# Exploring a minibinder for a GntR-family regulator

The target was a GntR-family DNA-binding transcriptional regulator from Actinomycetes, possibly one domain of it.

Target sequence: MEALRRLDADGLVVIVPQVGCRVATYDACDISNFFAVFAAFEGGIAGVPAARRTEQDLQRLQEVHERIGSICVEPDEVRRGHGYRLLNREFHGVIHGMARSIIEEISLRMWDLSDFLISTAGPSRPLGSALERRHADHQSIYEALVSGDGAAARARMEEHVLDNVSLIRGDLSA

Starting binder sequence: SSPYRLIPDENYPPHENPVLFAVALLKYFARESKLKGIRATEDDYRDFAKSELKEVAPDLSDDEIDEIISEALERMEYRQ

All structures and binding effects described here were computed, not measured in a laboratory.

## 1. Positions 3, 21 and 77

Bearing threonine in place of Pro3, glutamine in place of Phe21 and tyrosine in place of Glu77, the binder was predicted to bind far less strongly. No reliable pose emerged. Phe21, on the first helix, had nestled against target Leu4, Val13, Cys21 and Val23, a greasy patch probably ill-suited to glutamine, though no mutation was tested alone. The starting design remained the template.

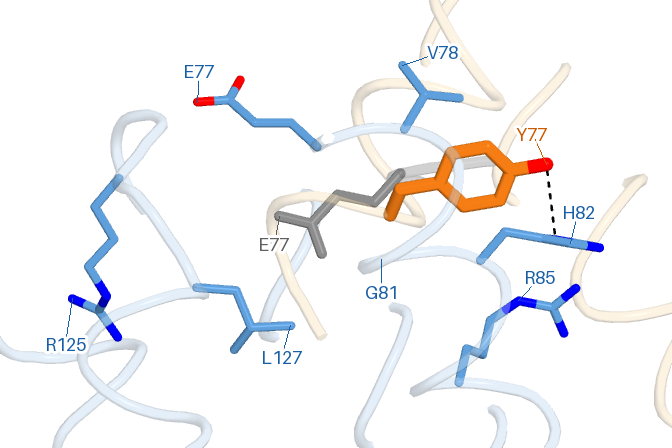
Tyrosine in place of binder Glu77, near target Gly81, His82 and Arg125, with the old side chain gray, the new orange and target residues blue. Throughout, dashed lines are the polar contacts of just the one model drawn; the description keeps to bonds found in a majority of the models.

## 2. Positions 6 and 11

Given phenylalanine in place of Leu6 and alanine in place of Asn11, expected binding was greatly diminished. In the binder's opening loop, Leu6 had rested on target Cys21, while Asn11 only grazed target Thr25. The ring may have been too bulky, but without a trustworthy pose the cause stayed uncertain.

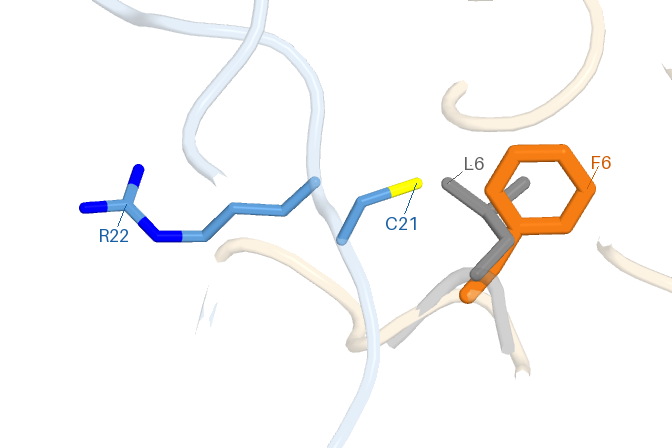
Phenylalanine in place of binder Leu6, with target Cys21 and Arg22.

## 3. Positions 4 and 75

With threonine in place of Tyr4 and asparagine in place of Arg75, predicted binding strength was lower than the template's. Threonine kept target Leu4 and picked up Gly20 and Cys21, but lost Met1 and Ile15, suggesting that the larger ring covered this surface better. Arg75 had had little contact to lose.

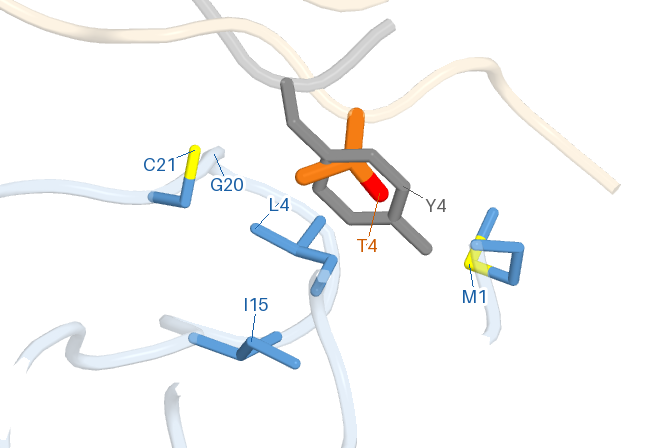
Threonine in place of binder Tyr4, with target Met1, Leu4, Ile15, Gly20 and Cys21.

## 4. Positions 52 and 74

According to the prediction, aspartate in place of Glu52 and asparagine in place of Glu74 made the candidate bind worse. Position 52 remained peripheral. Neutral Asn74, on the third helix, gave up a salt bridge to target Arg125, and binder Phe21 and Val23 also lost packing. Either loss may have contributed.

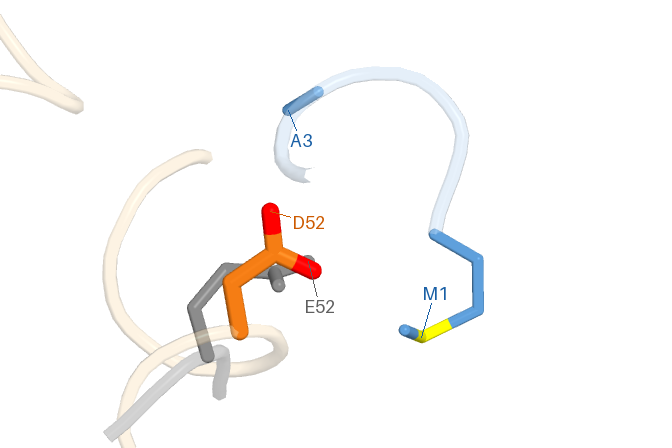
Aspartate in place of binder Glu52, with target Met1 and Ala3.

## 5. Positions 9, 75 and 79

Under asparagine in place of Asp9, lysine in place of Arg75 and leucine in place of Arg79, the modelled interface became stronger. Asp9 had only skimmed the target, whereas Asn9 lay against target Arg22 and Thr25 and hydrogen-bonded to the Val23 backbone. Its amide can donate such a bond, unlike a carboxylate.

Lys75 and Leu79 made no lasting contact, and the salt bridge from position 79 to target Asp76 disappeared. Asn9 was thus a plausible but unproven source of the gain. All three mutations entered the template.

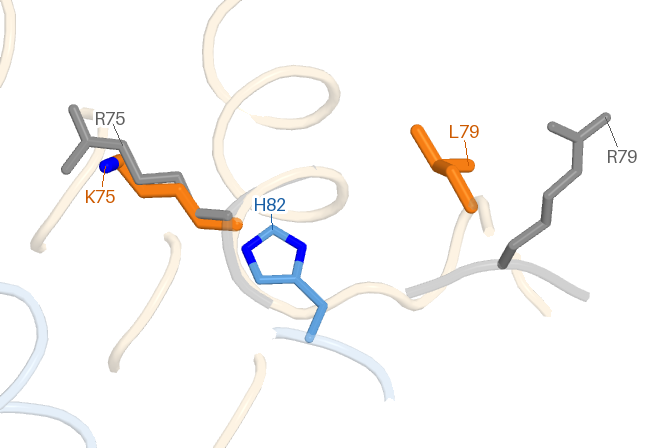
Leucine in place of binder Arg79 and lysine in place of Arg75, near target His82, with the old binder laid onto the new pose.

## 6. Positions 27 and 28

Carrying arginine in place of Lys27 and glutamine in place of Tyr28, the binder was expected to bind much less strongly, and no dependable pose was found. Lys27 had paired with target Asp115 while sitting near positively charged Arg89. Tyr28 had covered target Ala3, Arg6 and Leu7. The pair perhaps sacrificed aromatic packing without relieving the repulsion.

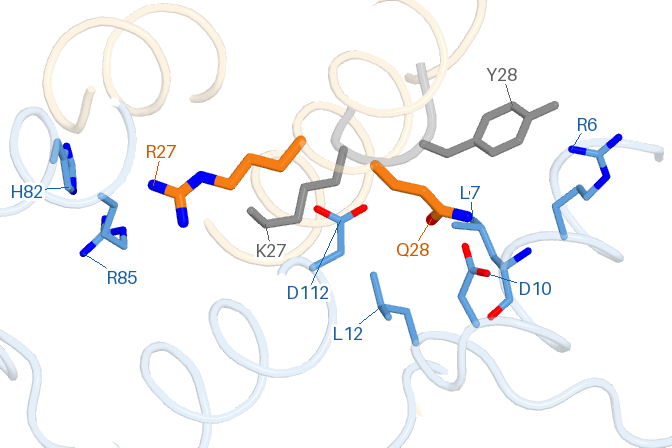
Arginine in place of binder Lys27 and glutamine in place of Tyr28, laid onto the earlier pose near target Arg6, Leu7 and Asp112.

## 7. Positions 6, 24 and 77

Given histidine in place of Leu6, valine in place of Ala24 and aspartate in place of Glu77, computed binding fell sharply. His6 lost target Cys21, and Val24 exchanged target Leu12 for Phe116. Asp77 kept a salt bridge to target Arg85 but lost the hydrogen bond to the His82 backbone. The pose shifted, breaking the backbone bond between binder Arg5 and target Cys21. Crowding at position 24 was one possible cause.

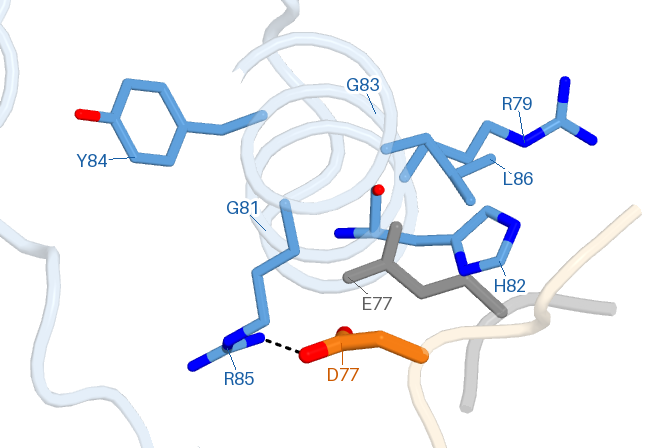
Aspartate in place of binder Glu77, with target His82, Arg85 and their neighbors.

## 8. Positions 30 and 34

With serine in place of Ala30 and tyrosine in place of Lys34, modelled binding strength was higher than the template's. Both sat on the first helix. Where alanine had made no steady contact, serine hydrogen-bonded to target Arg85 and Arg89. Tyrosine kept lysine's packing on target Leu108, added Arg89 and hydrogen-bonded to Glu104. Hydroxyls in this charged region, and one fewer positive charge, probably helped. Both mutations were carried forward.

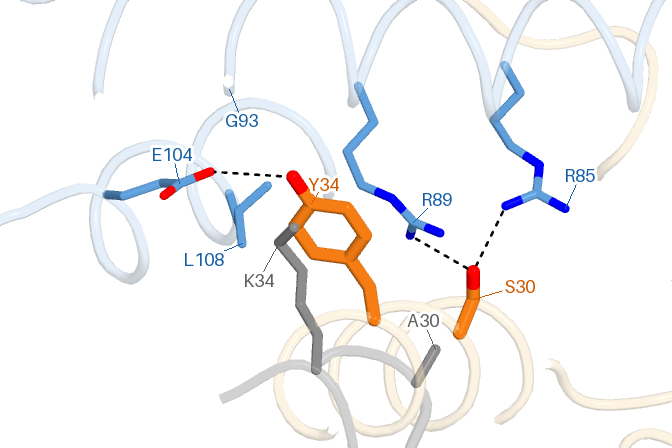
Tyrosine in place of binder Lys34 and serine in place of Ala30, with target Arg85, Arg89, Glu104 and Leu108.

## 9. Positions 7 and 78

According to the prediction, valine in place of Ile7 and glycine in place of Tyr78 left binding about the same. Val7 lost packing on target Arg22 but kept the backbone bond to Cys21, which needs no particular side chain. Gly78 gave up contact with target Glu77. The template was retained.

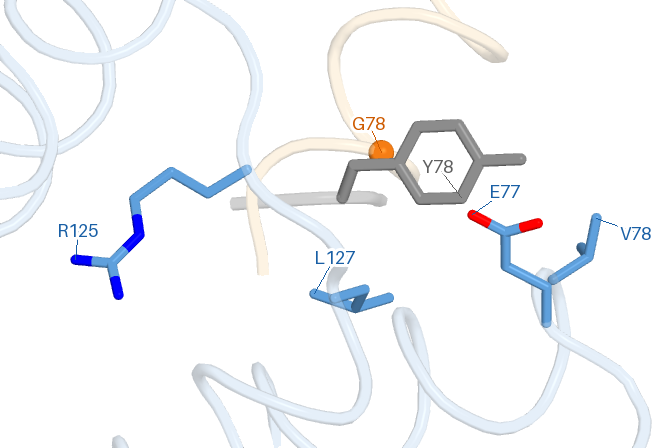
Glycine in place of binder Tyr78, with target Glu77, Val78, Arg125 and Leu127.

## 10. Positions 12 and 78

Under phenylalanine in place of Tyr12 and glycine in place of Tyr78, the computed interface became neither appreciably stronger nor weaker. Phe12 lost the hydrogen bond to the target's Ala24 backbone but still covered Val23, Thr25 and Thr120, suggesting that the ring mattered more than its hydroxyl. Gly78 again seemed tolerated. Neither was kept.

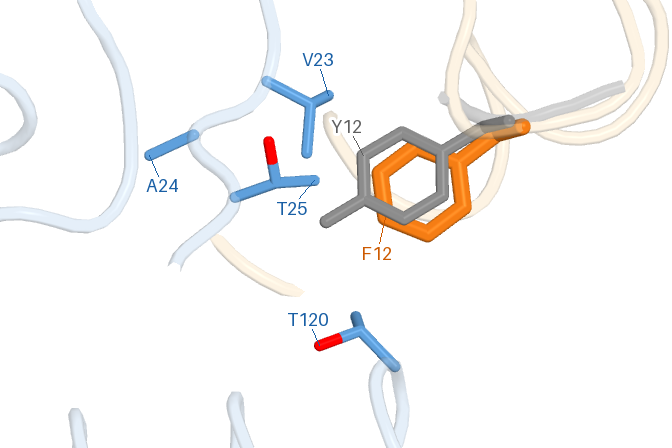
Phenylalanine in place of binder Tyr12, with target Val23, Ala24, Thr25 and Thr120.

## 11. Positions 9 and 34

Bearing tyrosine in place of Asn9 and leucine in place of Tyr34, the binder was predicted to bind far more weakly. Tyr9 traded the bond to the target's Val23 backbone for one to Thr25. Leu34, shorter and without a hydroxyl, lost target Glu104 and Leu108 and scarcely reached Arg89. Either change could have been costly.

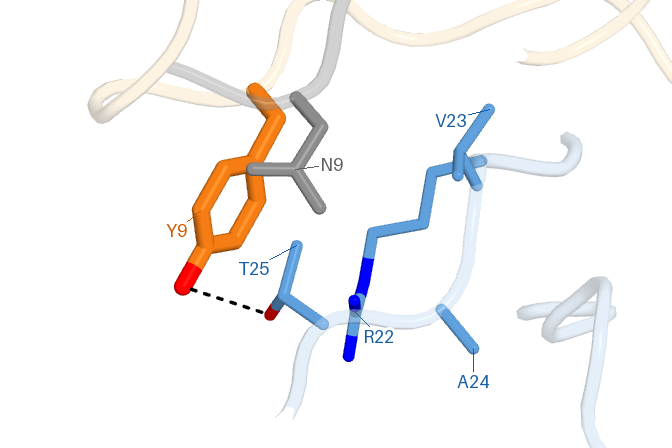
Tyrosine in place of binder Asn9, with target Arg22, Val23, Ala24 and Thr25.

## 12. Positions 12, 25 and 34

Given tryptophan in place of Tyr12, phenylalanine in place of Leu25 and asparagine in place of Tyr34, expected binding was greatly diminished. Trp12 retained only target Thr25, perhaps being too large for the site, and Asn34 had no stable partner. Phe25 extended its packing from target Leu7 to Ala3 and Leu4, but any benefit was masked.

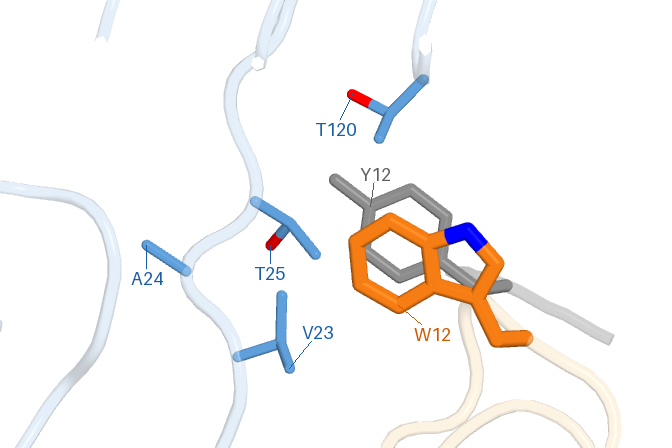
Tryptophan in place of binder Tyr12, with target Val23, Ala24, Thr25 and Thr120.

## 13. Positions 39 and 74

With lysine in place of Arg39 and arginine in place of Glu74, predicted binding strength was roughly level with the template's. Neither position held the target before or after. Glu74's earlier salt bridge was already absent, which may explain why reversing its charge was tolerated. The template stayed.

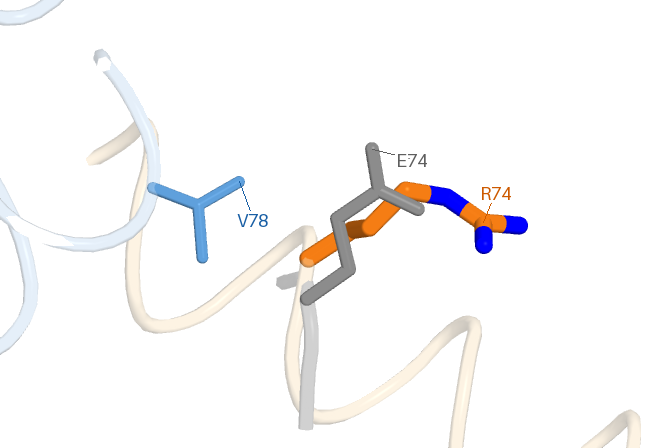
Arginine in place of binder Glu74, with target Val78.

## 14. Positions 7 and 27

According to the prediction, valine in place of Ile7 and leucine in place of Lys27 made the candidate bind better. Leu27 surrendered the salt bridge to target Asp115 but packed against Asp112, Asp115 and Phe116, and binder Ala24 regained Phe116. Val7 kept its backbone bond. Since valine had appeared in the neutral ninth candidate, leucine was the likelier contributor, perhaps because a nonpolar group suited Phe116. Both joined the template.

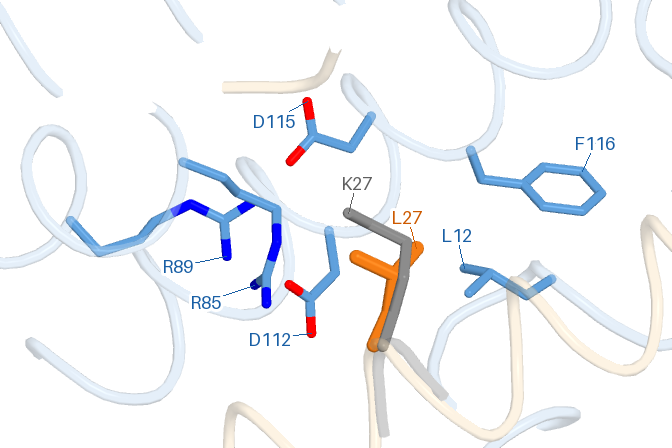
Leucine in place of binder Lys27, with target Asp112, Asp115 and Phe116.

## 15. Positions 3, 5 and 31

Under alanine in place of Pro3, leucine in place of Arg5 and glycine in place of Arg31, the modelled interface became weaker. Pro3 had been marginal, and Leu5 preserved the backbone bond to target Cys21. Gly31 lost salt bridges to target Asp10 and Asp112 and most packing on Leu108 and Arg109, making it the likeliest cause. Glycine also tends to destabilize helices.

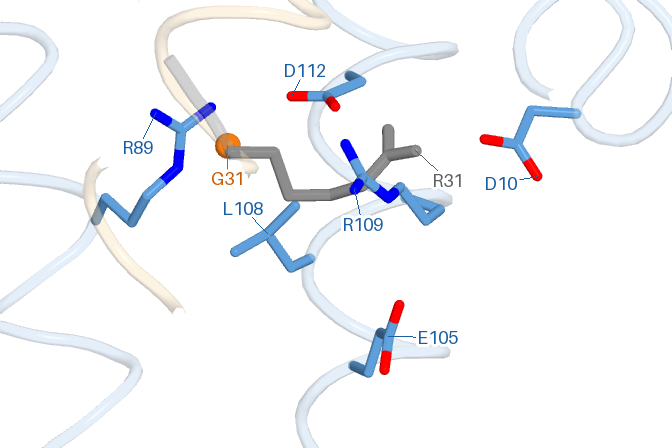
Glycine in place of binder Arg31, with target Asp10, Leu108, Arg109 and Asp112.

## What the predictions favor

The best design was candidate 14, carrying Val7, Asn9, Leu27, Ser30, Tyr34, Lys75 and Leu79. It had a confidently modelled interface and was predicted to bind far better than the start.

Final binder sequence: SSPYRLVPNENYPPHENPVLFAVALLLYFSRESYLKGIRATEDDYRDFAKSELKEVAPDLSDDEIDEIISEALEKMEYLQ

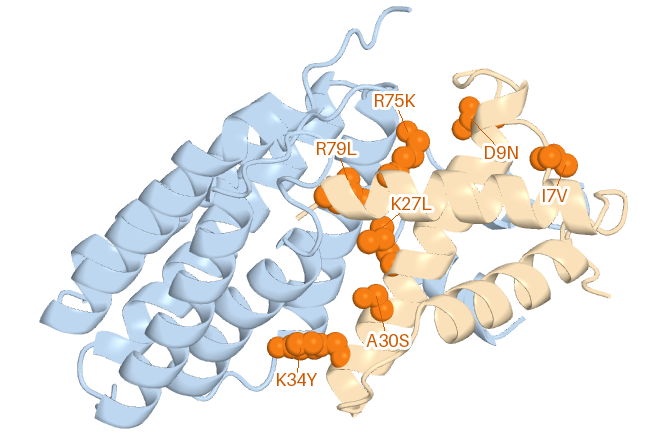
The final complex, target pale blue and binder pale orange, with side chains changed from the start as orange spheres.

Although mutations were always tested in groups, the predictions favored a binder loop with backbone bonds from positions 5 and 7 to target Cys21, flanked by Tyr4 and Leu6. An amide at 9 and tyrosine or phenylalanine at 12 suited the target surface around Val23.

On the binder's first helix, they favored nonpolar Phe21, small Ala24 and aromatic Tyr28 around target Leu4 and Leu7, with Leu27 against target Phe116. Polar anchors came from Ser30 to target Arg85, Arg31 to target Asp10 and Asp112, and Tyr34 to target Glu104. Binder positions 39, 74 and 78 appeared tolerant in later templates.

Changes to avoid, judging from the candidates that contained them, were rings at binder position 6, extra bulk at 9, 12 or 24, glutamine at 21 or 28, and smaller side chains at 4, 31 or 34.